Engineer: The target is a DUF1367 domain-containing protein from Gammaproteobacteria: MAKQKRTVLLRVTDDGAFVPADDLSKQLLRQRKIRRGDLVSADPKKARNPTAWKRAHKLAQLLIENLDDFTNMDAHSVLKRLQFEADIGCERMDVKVPGYGVVSQRWPKSMSFDQMDEGEFQQVYGQFCQHIIDMYWNGLTQDQIEQMSNLLGVAA

The starting minibinder is: SAERDRILKAEYDRDMGIIKAKYKRKADFVRANVGSKKEQKRQLNELTVENSRMAVQAMLKYLLALKQ

Backbone model:
Amino acid sequence: MAKQKRTVLLRVTDDGAFVPADDLSKQLLRQRKIRRGDLVSADPKKARNPTAWKRAHKLAQLLIENLDDFTNMDAHSVLKRLQFEADIGCERMDVKVPGYGVVSQRWPKSMSFDQMDEGEFQQVYGQFCQHIIDMYWNGLTQDQIEQMSNLLGVAA
Amino acid sequence: SAERDRILKAEYDRDMGIIKAKYKRKADFVRANVGSKKEQKRQLNELTVENSRMAVQAMLKYLLALKQ
């Protein structure tokens, strides 16, 4: 199954060129193996919340590095798993299962965090944190989880 | 208890001090000994990421101990 793509944040230079906006965006482009001279399709949109993807990524990375449940996952997969487990930003789809008929399943949809205003993002971020507290780190608070995730650096 | 919490905080502060000092020594070594500007930046970034991981581990240890 094709993996949902994370948004790569770009900055428009004075010359009108698009360059990676931060270290996370550089990392994502490197992971996609885009080479010099390649043509890329894009549908650029202004970011309403330019730090949102970095914050979500750091939250996922916090789990990867500190919980055995998430070892060997990438940040995108972690966010999708949290969406599925907590029913955050999911849609319903009917799947035909041979021998069982049609089964309704929920599937996490792509989250455009950079298109959420800060209030919308904080609501979703709070849902992620509450689920992490409930399922994995009982006894911590959202503020503590956010503090730890903010400390993390992003590998270049 | 309040005394237990103070002991845990002191341990956390000590751990963070050790982590900071280790980072400083390694970063100072890279700045003094790596001549290529590009390679120096790459190695310093790796040290920063490693330091952040150690800091989070120390903080997580402290926070979980407080909740016991």

Analyst: All structures here, and all judgments that binding rises, falls or holds, are computed rather than measured.

Engineer: What is your best estimate of how L63V affects binding?

Analyst: It weakens it greatly, by this estimate. Leu63, on the binder's second helix, rests against the target's Gln144 and Met148. With valine, the candidate has no reliable bound position, perhaps because the shorter side chain cannot reach them.

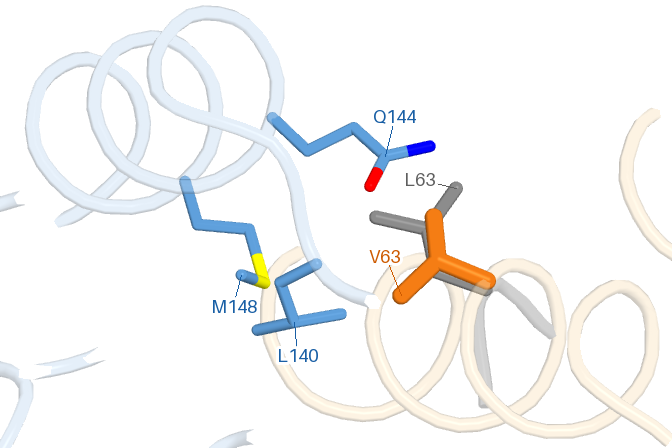
L63V near target Gln144 and Met148, with the old side chain gray, the new one orange and target residues blue. Each close-up shows one of several predicted models, with close polar atoms joined by dashes; only those that persist from model to model count as bonds in the text.

Engineer: Does L63W leave binding unchanged?

Analyst: No, predicted binding goes up. Tryptophan keeps target Gln144 and Met148 and adds Gln147, so its broad ring probably covers that helix better. Meanwhile, binder Met59 loses Gln147, and binder Ser52 shifts from target Leu152 and Gly153 to Leu151. This becomes the running best.

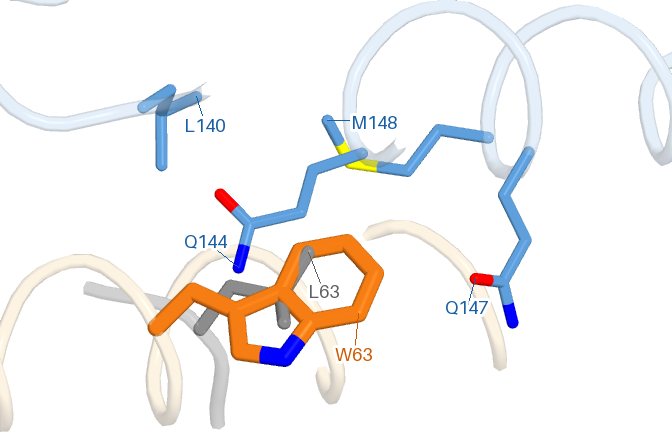
L63W beside target Gln144, Gln147 and Met148.

Engineer: Is R53Y+K67P a poorer binder than the running best?

Analyst: Yes, far poorer in prediction. Binder Arg53 forms a salt bridge with target Glu65, and binder Lys67 touches target Gly139. The candidate has no dependable placement. Tyrosine removes the charge and proline can disrupt a helix, so either could be responsible.

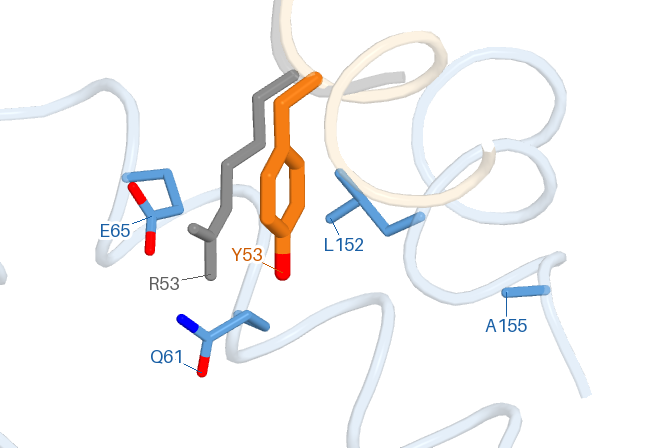
R53Y with target Gln61, Glu65 and Leu152.

Engineer: Should I expect R53V to leave binding intact, or change it?

Analyst: Expect a large change for the worse. Valine cannot form the salt bridge to target Glu65, and no convincing complex emerges. That suggests the charge pair matters in its own right.

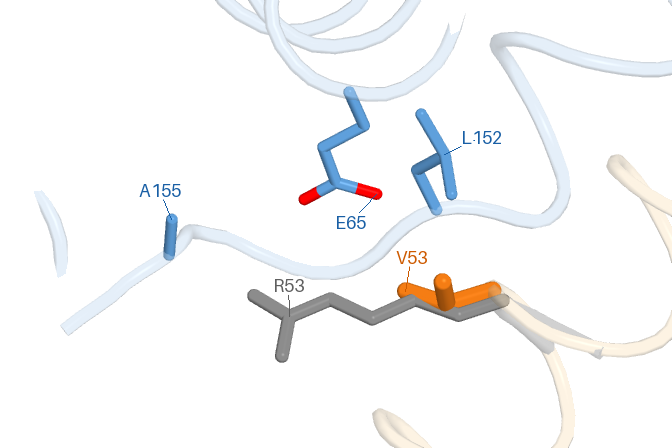
R53V overlaid on the earlier pose, near target Glu65.

Engineer: Would you estimate that V56L strengthens, weakens or preserves binding?

Analyst: Weakens it sharply, by this estimate. Binder Val56 nestles among target Met148, Leu151 and Leu152, whereas the leucine candidate finds no clear fit. Leucine is also hydrophobic but longer, so the space is probably too tight.

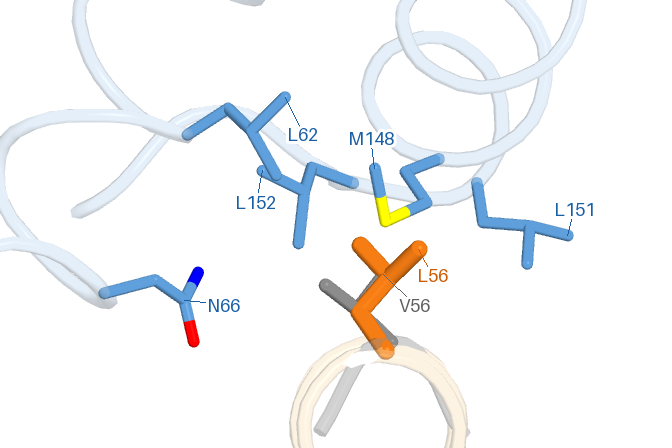
V56L overlaid on the earlier pose, among target Met148, Leu151 and Leu152.

Engineer: Is binding unchanged by S52F?

Analyst: No, computed binding drops steeply. Binder Ser52 touches target Leu151 and hydrogen-bonds to its backbone. Phenylalanine loses that bond while contacting target Leu62, Glu65, Leu151 and Leu152. The wider contact brings no benefit, possibly because a rigid ring sits awkwardly here.

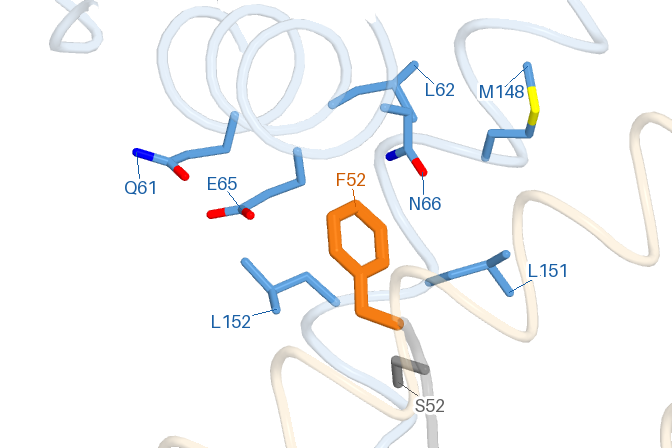
S52F among target Leu62, Glu65, Leu151 and Leu152.

Engineer: Does S52R make a poorer binder than the running best?

Analyst: No, it is predicted to be a better one. Arginine keeps target Leu151, reaches Val154 and moves the backbone hydrogen bond there. A long, flexible side chain seems to suit this spot. The running best now carries S52R+L63W.

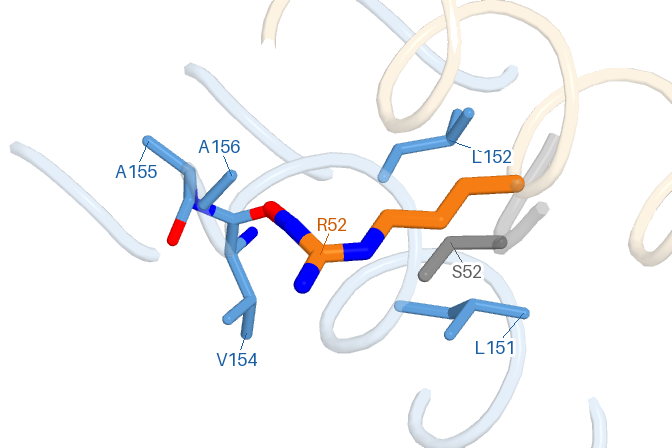
S52R beside target Leu151 and Val154.

Engineer: Should M59Y leave binding intact, or change it?

Analyst: The prediction is a change much for the worse. Binder Met59 lies against target Met148 and Leu151, and with tyrosine the binding arrangement becomes uncertain. Flexible methionine may mould to that surface as a ring cannot.

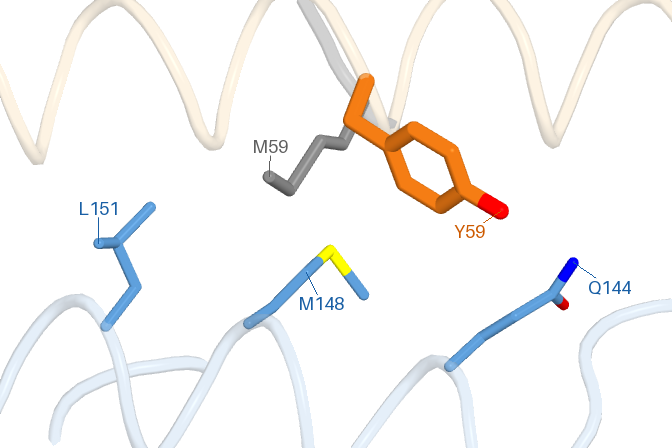
M59Y overlaid on the earlier pose, near target Met148 and Leu151.

Engineer: What is your estimate for W63V?

Analyst: Much weaker binding, by this estimate. The ring spanning target Gln144, Gln147 and Met148 is gone, and the candidate cannot be placed reliably. Valine again looks too small.

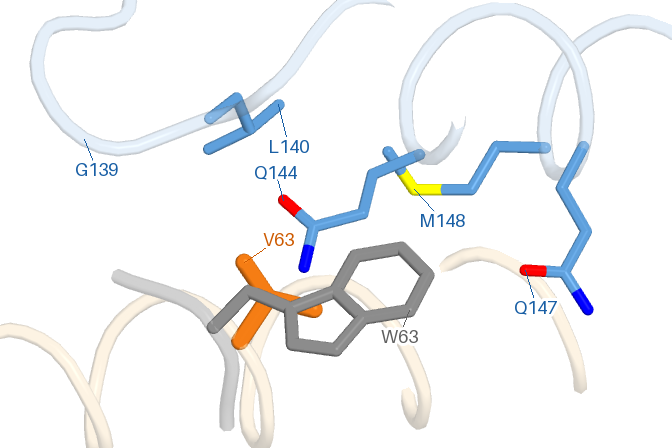
W63V facing target Gln144, Gln147 and Met148.

Engineer: Does W63M leave binding unchanged?

Analyst: No, modelled binding falls a long way. Methionine retains target Gln144 and Met148 but loses Gln147. Binder Met59 trades target Leu151 for Gln147, and binder Arg52 stops nestling against target Val154. A thin chain apparently cannot replace the broad ring.

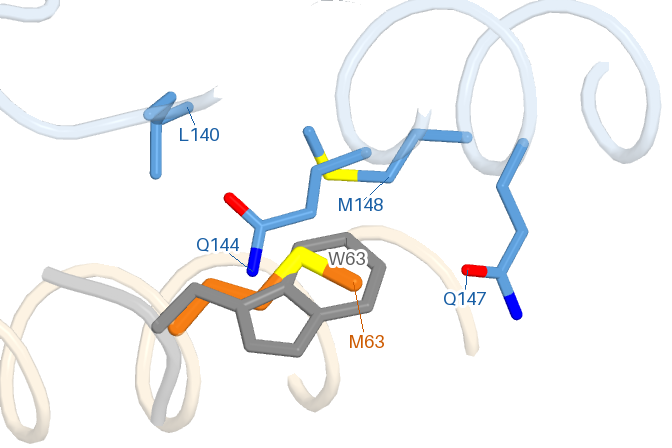
W63M beside target Gln144, Gln147 and Met148.

Engineer: Is the N45H candidate a poorer binder?

Analyst: No, an equivalent one in prediction. Binder Asn45 only grazes target Ala156, and histidine makes no lasting contact, so little seems to be at stake. The running best keeps Asn45.

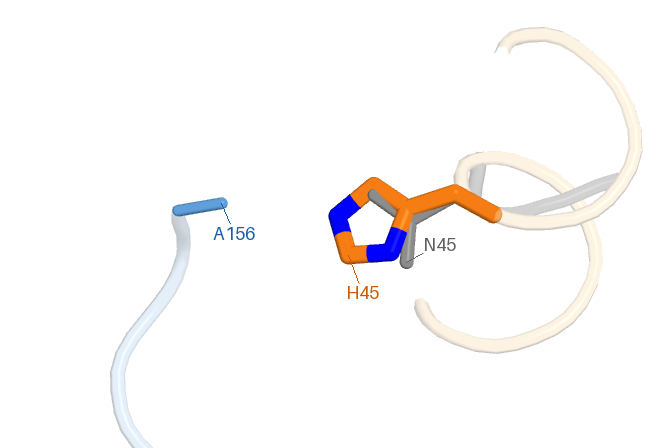
N45H near target Ala156.

Engineer: Should I expect R52K to alter binding?

Analyst: Expect it to stay about intact. Lysine keeps target Leu151 but loses Val154, including the hydrogen bond. That bond therefore looks dispensable, and the length or charge shared with arginine may matter more. Arg52 stays in the running best.

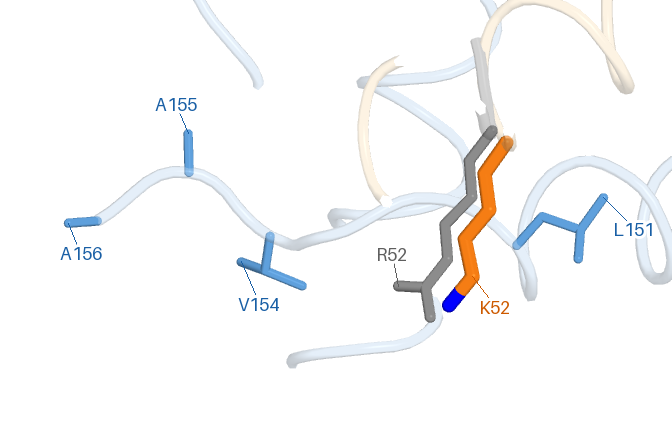
R52K beside target Leu151 and Val154.

Engineer: How do you estimate W63I affects binding?

Analyst: It weakens it severely, by this estimate. Tryptophan's contacts with target Gln144, Gln147 and Met148 give way to an uncertain complex. Isoleucine, branched near the backbone like valine, probably has an unsuitable shape.

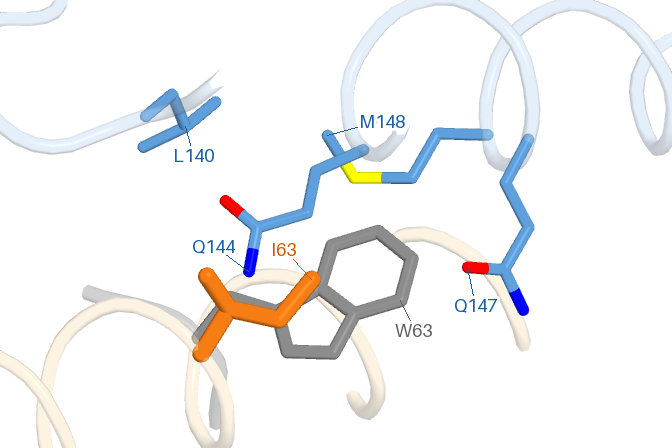
W63I with target Gln144, Gln147 and Met148.

Engineer: Does binding stay the same with W63V+L64Y?

Analyst: No, predicted binding plunges. Both the tryptophan and binder Leu64, which leans on target Trp137 and Leu140, are replaced, and no trustworthy fit remains. W63V is already very damaging alone, so this says little about tyrosine.

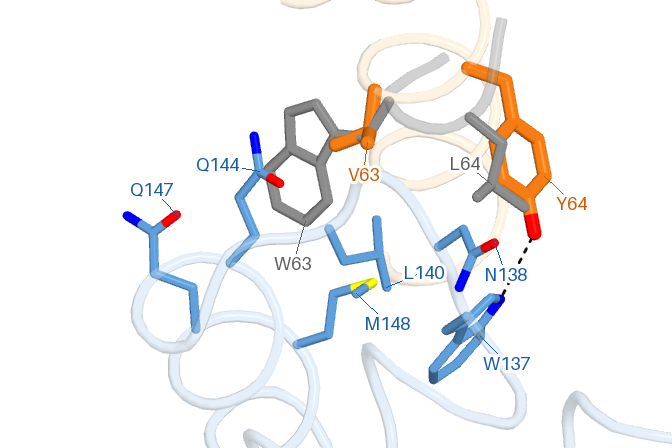
W63V+L64Y near target Trp137, Leu140, Gln144 and Met148.

Engineer: Is R52Y a poorer binder than the running best?

Analyst: Yes, poorer as modelled. Tyrosine still touches target Leu151 and Val154 but lacks the backbone hydrogen bond. Since lysine manages without that bond, the stiff ring or lost charge is a likelier cause.

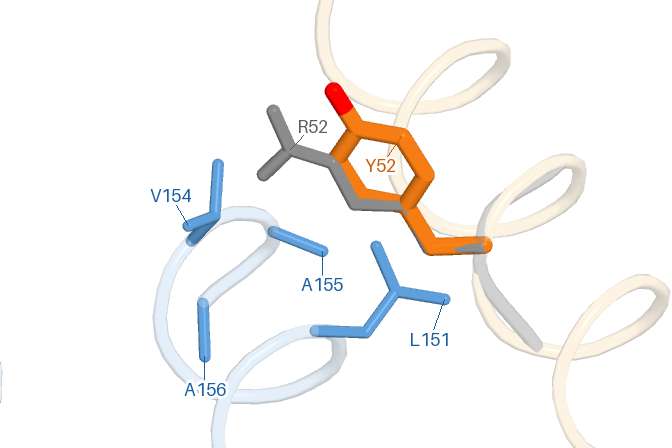
R52Y beside target Leu151 and Val154.

Engineer: Would M59F leave binding intact, or change it?

Analyst: Expect it to get far worse. Methionine's fit against target Met148 and Leu151 is replaced by no clear binding arrangement. Phenylalanine fares like tyrosine, which points to the ring rather than the hydroxyl.

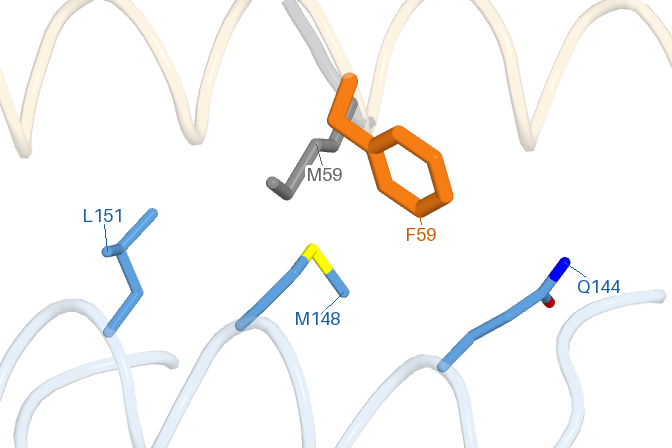
M59F overlaid on the earlier pose, near target Met148 and Leu151.

Engineer: Does N45E+A55Y strengthen, weaken or preserve binding, in your estimate?

Analyst: Strengthens it, by this estimate. Binder Glu45 loses asparagine's faint touch on target Ala156, while binder Tyr55 only brushes target Leu151, as alanine does. These contacts do not explain the gain, and neither mutation can be credited alone. Both join the running best.

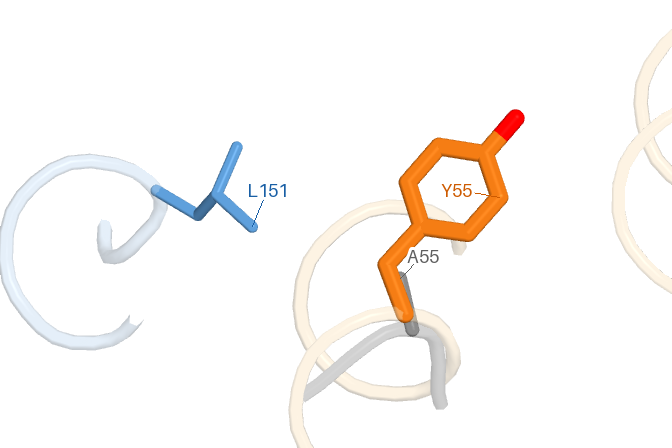
A55Y near target Leu151.

Engineer: Does Q57A+L60Y leave binding unchanged?

Analyst: No, computed binding goes down heavily. Binder Gln57 only skims target Asn66, whereas binder Leu60 sits against target Asn66, Trp137 and Met148. The candidate has no reliable placement. Crowding by tyrosine is plausible, though the two effects cannot be separated.

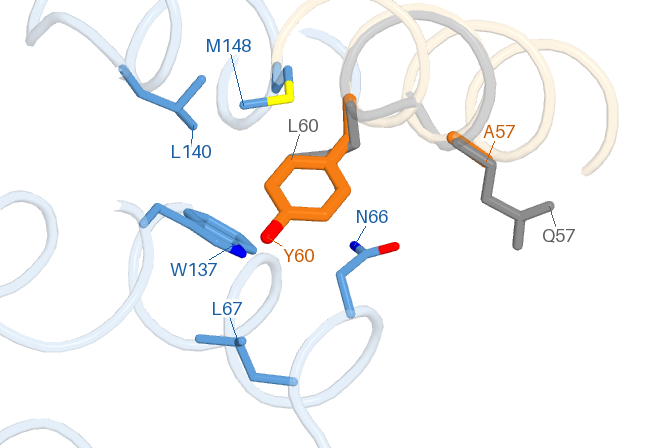
Q57A+L60Y overlaid on the earlier pose, near target Asn66, Trp137 and Met148.

Engineer: Which design is best overall?

Analyst: N45E+S52R+A55Y+L63W, predicted to bind far better than the start, with a confidently modelled interface: SAERDRILKAEYDRDMGIIKAKYKRKADFVRANVGSKKEQKRQLEELTVENRRMYVQAMLKYWLALKQ

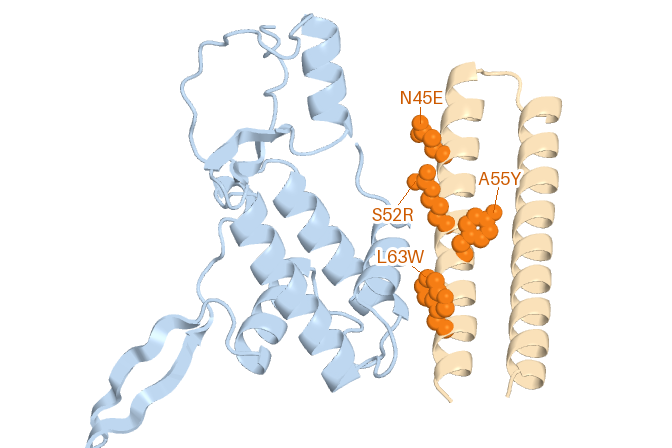
The final complex, with the target pale blue, the binder pale orange and the N45E+S52R+A55Y+L63W side chains as orange spheres.

Engineer: What does this target want from a binder?

Analyst: The predictions favor a closely fitted hydrophobic face on the binder's second helix. Compact Val56, flexible Met59 and Leu60 gather around target Met148, and broad Trp63 extends across target Gln144 and Gln147. Binder Leu64 meets target Trp137 and Leu140, and binder Lys67 touches target Gly139, though binder positions 60, 64 and 67 are never changed alone.

They also favor binder Arg53 paired with target Glu65, and arginine or lysine at binder position 52, which in the final design contacts only target Leu151. N45E+A55Y helps as a pair, for unclear reasons. In the binder, the predictions argue against aromatic rings at 52 and 59, losing the charge at 53, leucine at 56, and valine, isoleucine or methionine at 63.